The target is a GH3 family domain-containing protein from Streptomyces melanogenes, possibly a single domain of it.

Target sequence: LSNTAGERLRDAHVLRALTTALAGGGLELRNTACRVRRDGRGTPAYEFALAPHTPWTDDETDRFLGRLDRALGDESPGYRRARAERRLGAPTALRLPADAFARDWQESVAGGIRPTQVKDRLFRQDPAQWRRLTGRTPE

Starting minibinder sequence: MSEEERKYLKEYNYLAAFIKFFLQGYSDSISSEEVLESFSLKETRIMMDATKDLAEKEEDEVFKEMLEDFYEAAEKRYAELEKEEQQ

Computed backbone of the complex, before any changes:
């Protein structure tokens, strides 16, 4: 459960919303994770690290994010309210190579984490884990 | 095609896509039981139909087993929801 501004998003809410947003554009995604971005002056917002099988265009990404925002609100009334009341900003994306999650997994295992302890997690709020996955993307 | 059939196919296709997405990426970190809490009785029935169809066509034995395990979880959830509806 992720709750920064009253959205109370469960993993299932986000997975359902992602499925809706992908289907709406005929898009395929190999893997994704998200966190609440709180850096800077802006309102906090969900940031999604996206690893599509084939790179998405800027337009596809922007339309996907619009569909995702609506779908999250449909899944969670708290998310809809937080967005309407501007307690959360619109979701943003970091586009990653298709193998980014596989590479992150391999690096974790090489660093001594047992393979059975390494899991793909949807919510990745820990900054060190986010930096390993995304390669420290500019704001 | 009837309106009912069109609506069923739309929901079926959505839920089949959800099942594949969930099992491919997240089933190790989120239990099937937890994710099934977010679906209605009707949706759970459709998920059982879709999961059975996906498993019959699946060529990868590991993913096929994952589909079969999800089907069992969906069956249990369906029974729970039926019981709750009677109360």
């Amino acid at each position: 459960l992720s709750n920064t501004a009253g959205e109370r998003l469960r993993d299932a809410h986000v997975l359902r919303a992602l499925t809706t947003a992908l289907a709406g554009g005929g898009l395929e995604l190999r893997n994704t994770a998200c966190r609440v971005r709180r850096d800077g002056r802006g309102t906090p917002a969900y940031e999604f690290a996206l690893a599509p099988h084939t790179p998405w265009t800027d337009d596809e990404t922007d339309r996907f994010l619009g569909r995702l925002d609506r779908a999250l609100g449909d899944e969670s009334p708290g998310y809809r309210r937080a967005r309407a009341e501007r307690r959360l900003g619109a979701p943003t994306a970091l586009r990653l190579p298709a193998d980014a999650f596989a590479r992150d997994w391999q690096e974790s295992v090489a660093g001594g984490i047992r393979p059975t302890q390494v899991k793909d997690r949807l919510f990745r709020q820990d900054p060190a884990q986010w930096r390993r996955l995304t390669g420290r993307t500019p704001e | 095609m009837s309106e009912e059939e069109r609506k069923y196919l739309k929901e079926y296709n959505y839920l089949a896509a959800f099942i594949k997405f969930f099992l491919q990426g997240y089933s190790d970190s989120i239990s099937s039981e937890e994710v099934l809490e977010s679906f209605s009785l009707k949706e759970t029935r459709i998920m059982m139909d879709a999961t059975k169809d996906l498993a019959e066509k699946e060529e990868d034995e590991v993913f096929k087993e994952m589909l079969e395990d999800f089907y069992e979880a969906a069956e249990k959830r369906y029974a729970e929801l039926e019981k709750e509806e009677q109360q």

All structures and binding outcomes here were predicted computationally, and none has been measured.

The first step changed Ala17 to Val in the binder's first helix, for a large loss in predicted affinity. Alanine had only grazed the target's Thr19, and the valine variant could not be placed on the target with confidence. A branched side chain may have been hard to fit here, but without a reliable model that remained a guess. The starting sequence stayed as the working design.

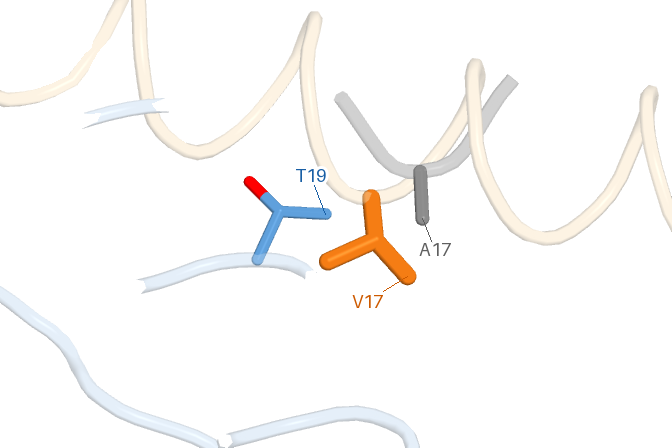
Ala17 to Val beside the target's Thr19, with the old side chain in gray, the new one in orange and target residues in blue. The close-ups each come from a single predicted structure, whose polar contacts are dashed; the text follows the consensus of the predictions, so the two can differ.

Changing the same Ala17 to Leu would be expected to compromise binding severely. Leucine rested against the target's Thr19 and Ala23, so it touched more of the target than alanine had. The added contact did not explain the loss, although both this result and the valine one would fit a position with little room for bulk. Ala17 was kept.

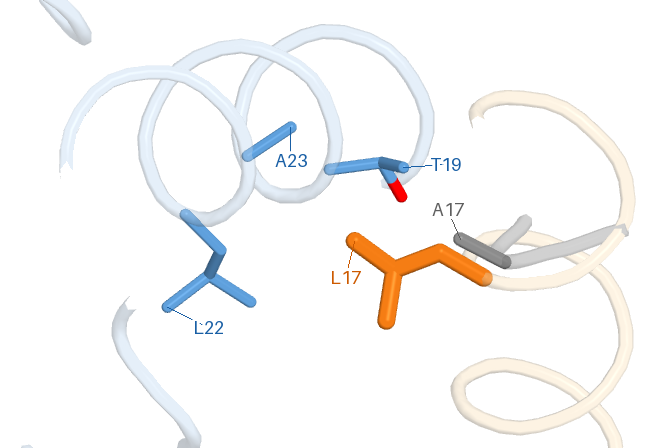
Ala17 to Leu, with the target's Thr19, Leu22 and Ala23.

The Phe18 to Tyr variant, also in the first helix, was predicted to bind worse. The ring still lay against the target's Leu15, Arg16 and Thr19, its new hydroxyl formed a hydrogen bond to the backbone of target Ala12, and binder Phe22 reached target Leu15. Elsewhere, the binder lost a hydrogen bond from Tyr26 to target Asn31, the contact of Val35 with target Ala12, and a salt bridge from Glu43 to target Arg16. Accommodating the hydroxyl may have disturbed more than its bond repaid, and Phe18 stayed.

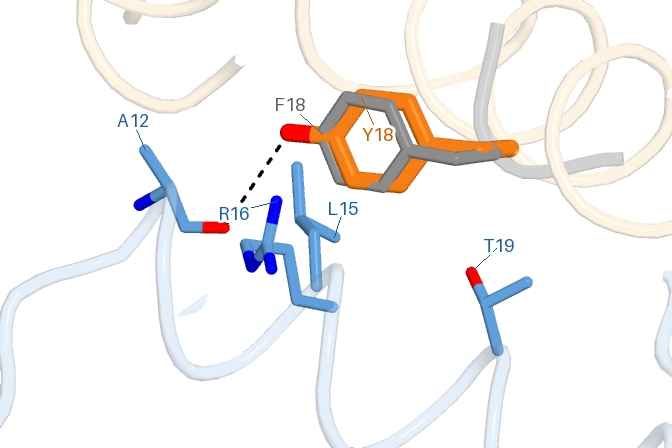
Phe18 to Tyr, with the target's Ala12, Leu15, Arg16 and Thr19.

Changing Tyr14 to Trp, earlier in that helix, brought a gain in predicted affinity. Tyrosine had touched the target's Thr19 and Thr20 and hydrogen-bonded to the backbone of Arg16. Tryptophan lay against Arg16 and Thr19 and hydrogen-bonded to Thr20, while binder Val35 eased away from target Ala12. The broader indole ring likely covered this face of the target helix better while still offering a hydrogen-bond donor. This variant became the working design.

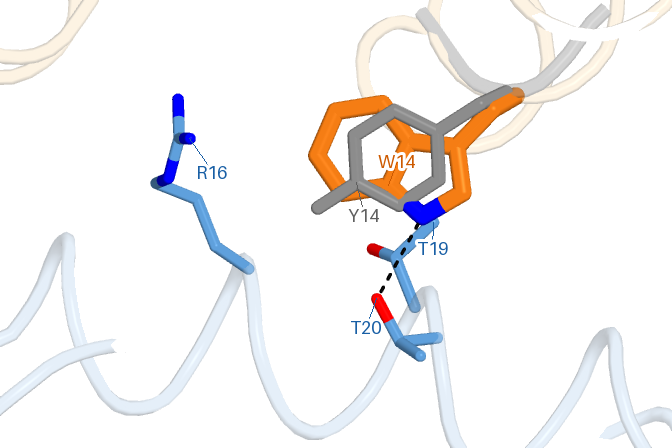
Tyr14 to Trp, with the target's Arg16, Thr19 and Thr20.

With Tyr26 changed to Thr, near the end of the binder's first helix, binding was expected to be much weaker. Tyrosine had spanned the target's helical Leu15 and loop residue Leu122, and hydrogen-bonded to the backbone of Thr32 in a strand. Threonine reached only Leu15. It was presumably too short to bridge these parts of the target, and a new contact between binder Phe22 and target Leu15 did not compensate. The change was dropped.

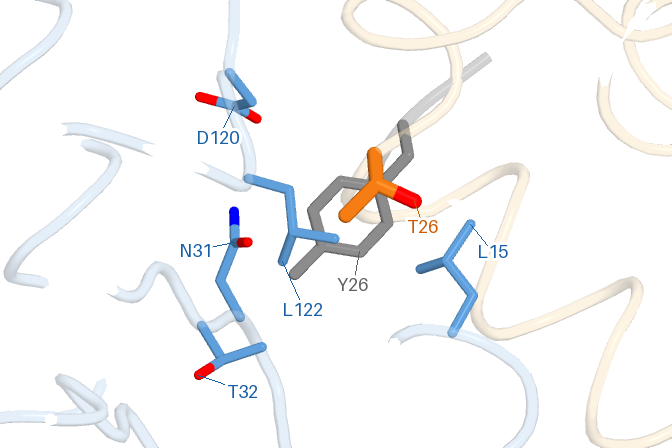
Tyr26 to Thr, with the target's Leu15, Asn31, Thr32, Asp120 and Leu122.

The Phe21 to Trp variant was predicted to bind far worse. Phenylalanine, in the binder's first helix, had sat against a hydrophobic patch formed by the target's Leu15, Leu18 and Leu22. The tryptophan variant gave no dependable model of the complex, so its contacts could not be read. The larger ring may have been too much for that patch, and Phe21 was retained.

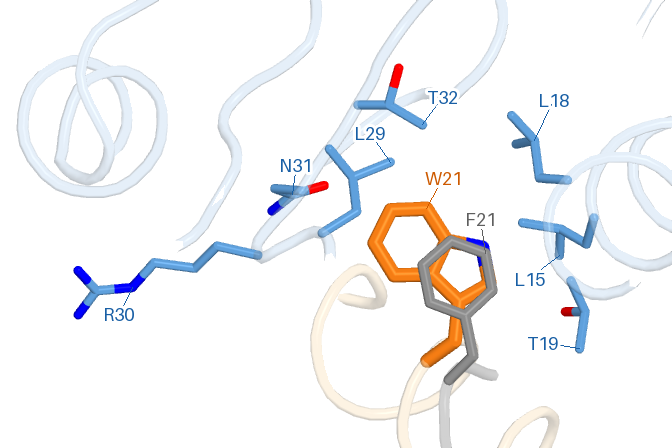
Phe21 to Trp, with the target's Leu15, Leu18, Thr19 and Leu29 through Thr32.

The next step changed Tyr26 to Phe together with Glu34 to Asp, and predicted affinity rose. Phenylalanine gave up the hydrogen bond to the target's Thr32 backbone but pressed against that residue, as well as Leu15 and Leu122. Binder Ser29 also came against target Arg121. Position 34, in the binder's second helix, made no lasting contact as either acid. The ring was therefore the likelier source of the gain, though neither change was tested alone. Both entered the working design.

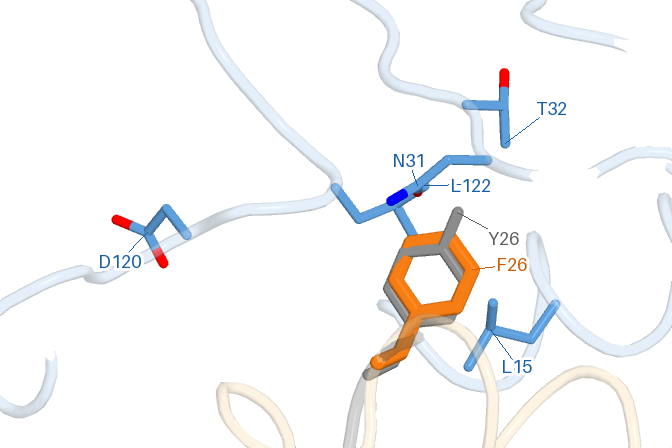
Tyr26 to Phe, with the target's Leu15, Asn31, Thr32, Asp120 and Leu122.

If Phe26 were changed to Leu along with Ile30 to Phe, binding would be expected to suffer greatly. Leucine touched only the target's Asn31, in place of Leu15, Thr32 and Leu122. Position 30, in the loop after the binder's first helix, moved from target Asp11 to Leu122. Binder Phe18 lost target Arg16 and binder Phe21 lost target Leu15, although the Glu43 salt bridge returned. The binder appeared to have shifted on the target, but this step could not assign that to either change. Neither was kept.

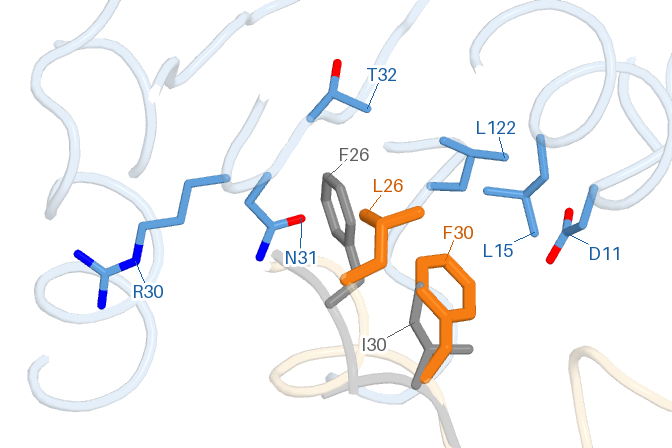
Phe26 to Leu and Ile30 to Phe, with the old binder laid onto the new pose and the target's Asp11, Leu15, Arg30, Asn31, Thr32 and Leu122.

The variant with only Ile30 changed to Leu was computed to bind worse. Both side chains rested on the target's Asp11, so the contacts offered no explanation. Isoleucine branches closer to the backbone than leucine does, which may have suited the shape of the binder's loop. Ile30 remained.

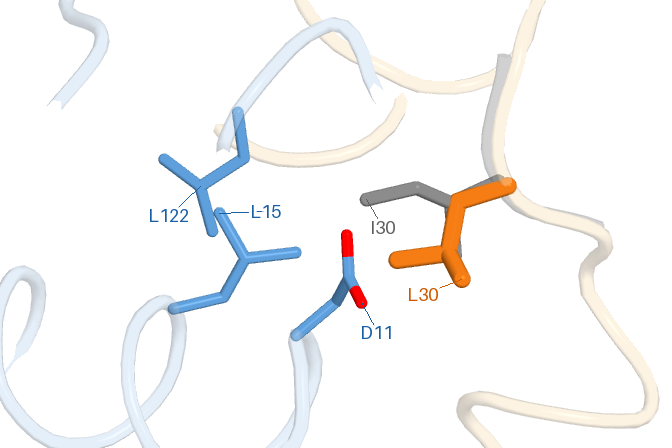
Ile30 to Leu, with the target's Asp11, Leu15 and Leu122.

Changing Ser38 to Gln, at the end of the binder's second helix, caused a large drop in predicted affinity. Serine had used its backbone to hydrogen-bond to the target's Arg16. Glutamine still bonded to Arg16, though no longer through the backbone, and the binder lost the contacts of Ser29 with target Arg121 and of Phe39 with target Arg16. The long polar side chain may have unsettled the close approach of this helix. It was not carried forward.

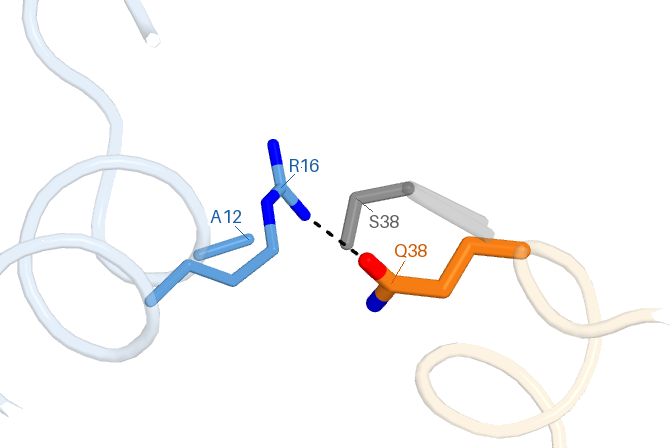
Ser38 to Gln, with the target's Ala12 and Arg16.

Replacing Glu43 with Gln, in the binder's third helix, would be expected to weaken binding. In the working design the glutamate only brushed the target's Arg16, and glutamine had no consistent contact at all. Opposite charges attract even without a close salt bridge, so removing the negative charge near the arginine plausibly accounted for the loss. Glu43 was kept.

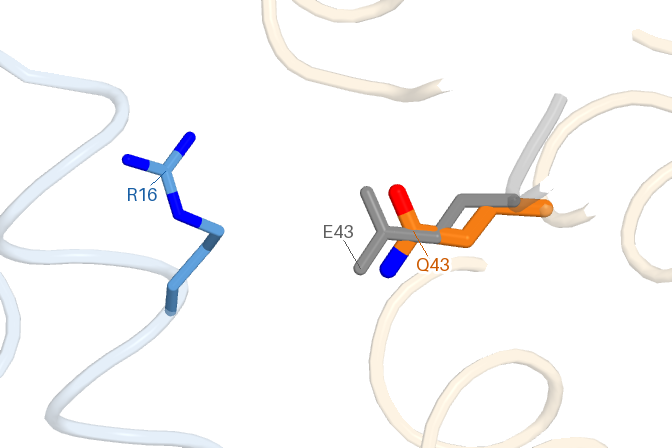
Glu43 to Gln, with the target's Arg16.

The Ser38 to Lys variant was predicted to bind much worse. Lysine lay along the target's Arg16 without the backbone hydrogen bond, and binder Phe21 lost contact with target Leu22. A positive charge beside an arginine was likely unfavorable. Since neutral glutamine had also fared badly, however, side-chain length and the missing backbone bond were the more general explanation. The working design kept Ser38.

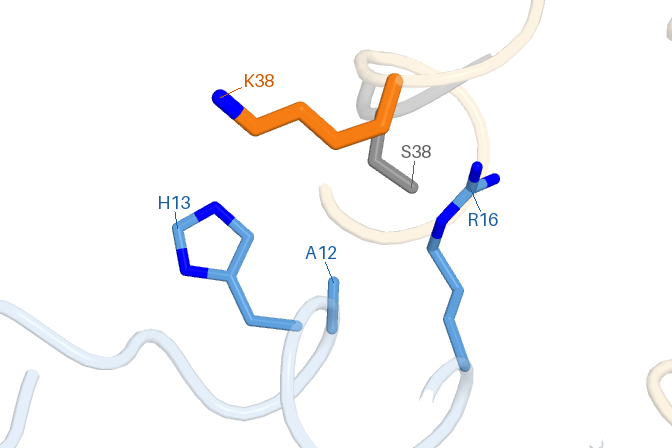
Ser38 to Lys, with the target's Ala12, His13 and Arg16.

Changing Ala17 to Gly together with Val35 to Glu gave a large predicted loss of affinity. As before, position 17 just grazed the target's Thr19, and position 35, in the second helix, just grazed its Ala12 and Leu15. Binder Phe26 gained a contact with target Arg121, and binder Ser38 a further hydrogen bond to target Arg16, so the contacts did not account for the result. Glycine tends to destabilize helices, and glutamate put a charge near nonpolar target residues. Either could have been responsible, and both were discarded.

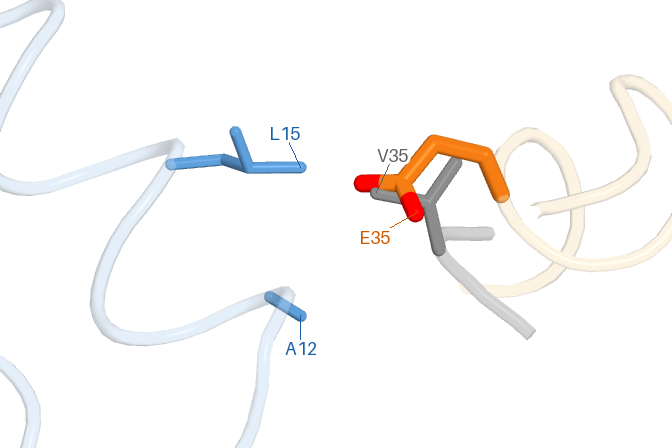
Val35 to Glu, with the target's Ala12 and Leu15.

If Phe21 were changed to Gln, binding would be expected to be badly compromised. In the working design, the ring met the target's Leu15, Leu18, Leu22 and Leu29, whereas glutamine only skimmed Leu22 and Leu29. The binder's Glu43 salt bridge to target Arg16 formed again, but a polar amide was presumably a poor partner for a cluster of leucines. Together with the tryptophan result, this suggested that both size and hydrophobicity mattered here. Phe21 stayed.

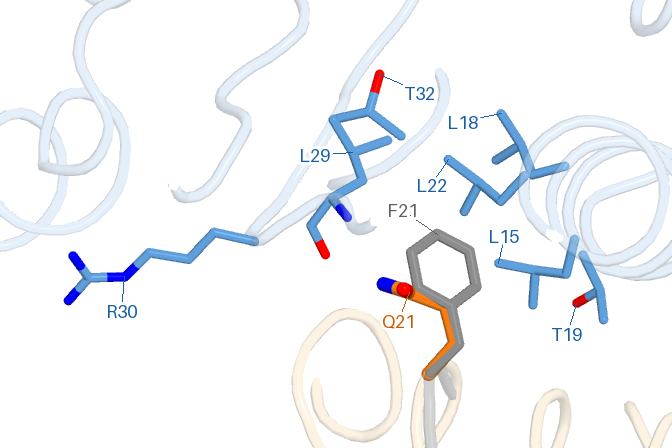
Phe21 to Gln, with the target's Leu15, Leu18, Thr19, Leu22, Leu29, Arg30 and Thr32.

The Trp14 to Gln variant was computed to bind far more weakly. Glutamine made only faint contact with the target's Thr19, giving up the indole's coverage of Arg16 and its hydrogen bond to Thr20. Binder Phe26 also slipped off target Thr32, while the Glu43 salt bridge reappeared. Glutamine can donate a hydrogen bond too, but it seemingly lacked the flat surface needed to settle against the helix. The change was rejected.

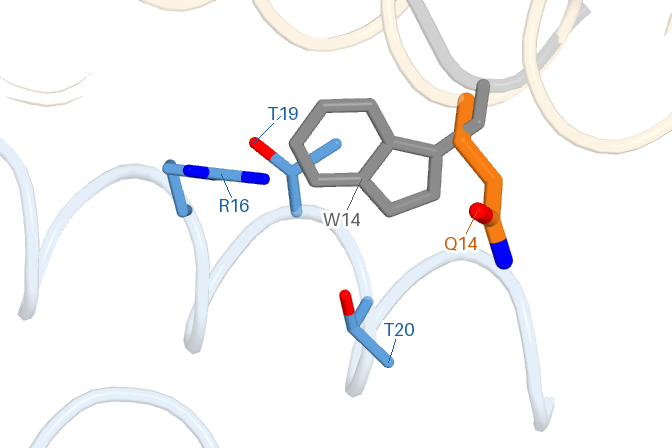
Trp14 to Gln, with the target's Arg16, Thr19 and Thr20.

Changing Phe26 to Leu on its own produced a large loss in predicted affinity. Leucine still touched the target's Leu15 and Leu122 but no longer reached Thr32. This change was thus enough for a heavy loss without the phenylalanine at position 30 that had accompanied it earlier. Tyrosine and phenylalanine had both engaged Thr32, while threonine and leucine had not, which suggested that the site needed the reach of an aromatic ring. Phe26 was retained.

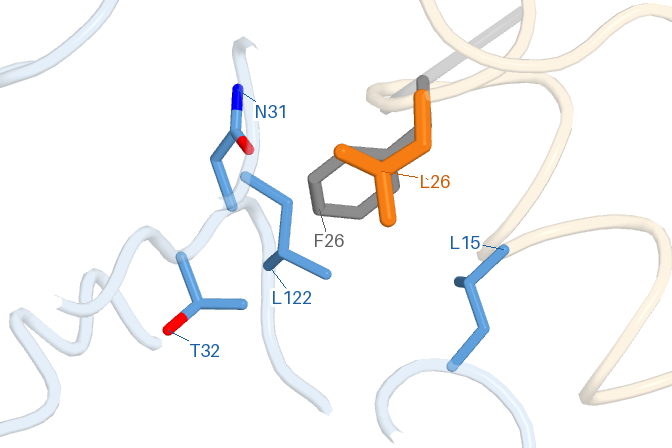
Phe26 to Leu, with the target's Leu15, Asn31, Thr32 and Leu122.

With Trp14 changed to Asn, binding was expected to be greatly reduced. Like glutamine, asparagine scarcely reached the target's Thr19 and lost the contacts with Arg16 and Thr20. The salt bridge from binder Glu43 to target Arg16 again formed without rescuing the variant. The order of tryptophan, then tyrosine, then the amides pointed to ring surface as the main requirement at this position. Trp14 stayed.

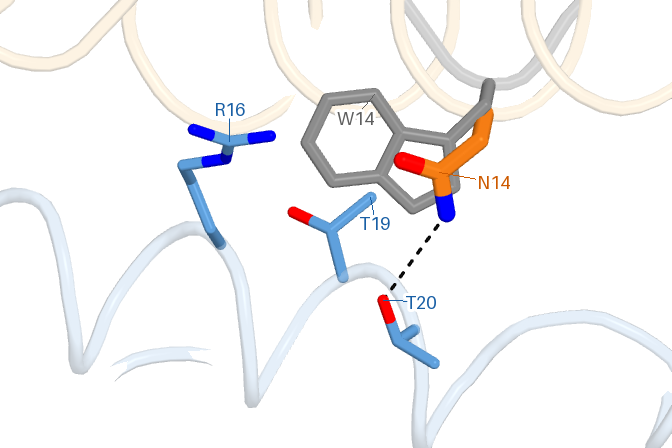
Trp14 to Asn, with the target's Arg16, Thr19 and Thr20.

The Ser38 to Val variant was predicted to bind better. Valine kept the backbone hydrogen bond to the target's Arg16 and added side-chain contact with Ala12, His13 and Arg16. Salt bridges also formed from binder Glu37 to target Arg10 and from binder Glu43 to target Arg16. Unlike glutamine and lysine, this compact nonpolar side chain apparently filled the space beside the target helix without displacing the backbone. The variant became the working design.

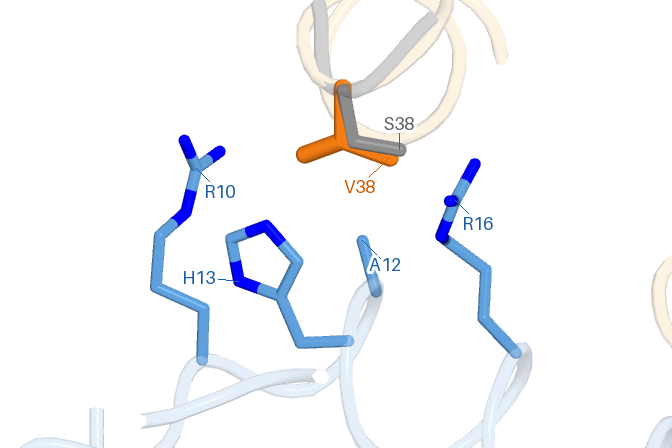
Ser38 to Val, with the target's Arg10, Ala12, His13 and Arg16.

That design was the best overall. It carried Tyr14 to Trp, Tyr26 to Phe, Glu34 to Asp and Ser38 to Val, had a confidently modelled interface, and was predicted to bind far better than the starting sequence.

Final sequence: MSEEERKYLKEYNWLAAFIKFFLQGFSDSISSEDVLEVFSLKETRIMMDATKDLAEKEEDEVFKEMLEDFYEAAEKRYAELEKEEQQ

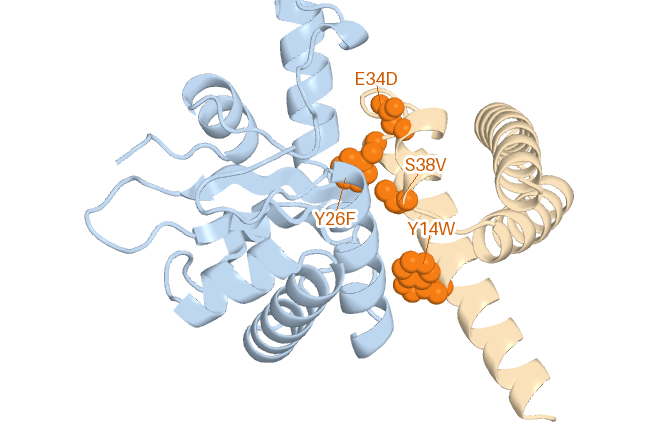
The whole final complex, with the target in pale blue, the binder in pale orange and the side chains that differ from the start as orange spheres.

The predictions favored a row of aromatic residues on the binder's first helix, each matched to its site. Trp14 covered the target's Arg16 and Thr19 and bonded to Thr20. Phe18 lay over target Leu15, Arg16 and Thr19, Phe21 met the leucine cluster, and Phe26 bridged target Leu15, Thr32 and Leu122. Beside these, the predictions favored a compact nonpolar Val38 with its backbone bonded to target Arg16, and a negative charge at position 43 near the same arginine. Binder Ser29, Ile30, Val35, Glu37 and Phe39 completed the interface, and Ala17 was best left small.

The predictions disfavored small or polar replacements for the rings at binder positions 14 and 21, nonaromatic residues at 26, a larger ring at 21 and an added hydroxyl at 18. They also went against bulk at 17, leucine at 30 and long polar or positive side chains at 38. An extra hydrogen bond or salt bridge was a poor guide by itself, since several variants gained one and were still predicted to bind worse.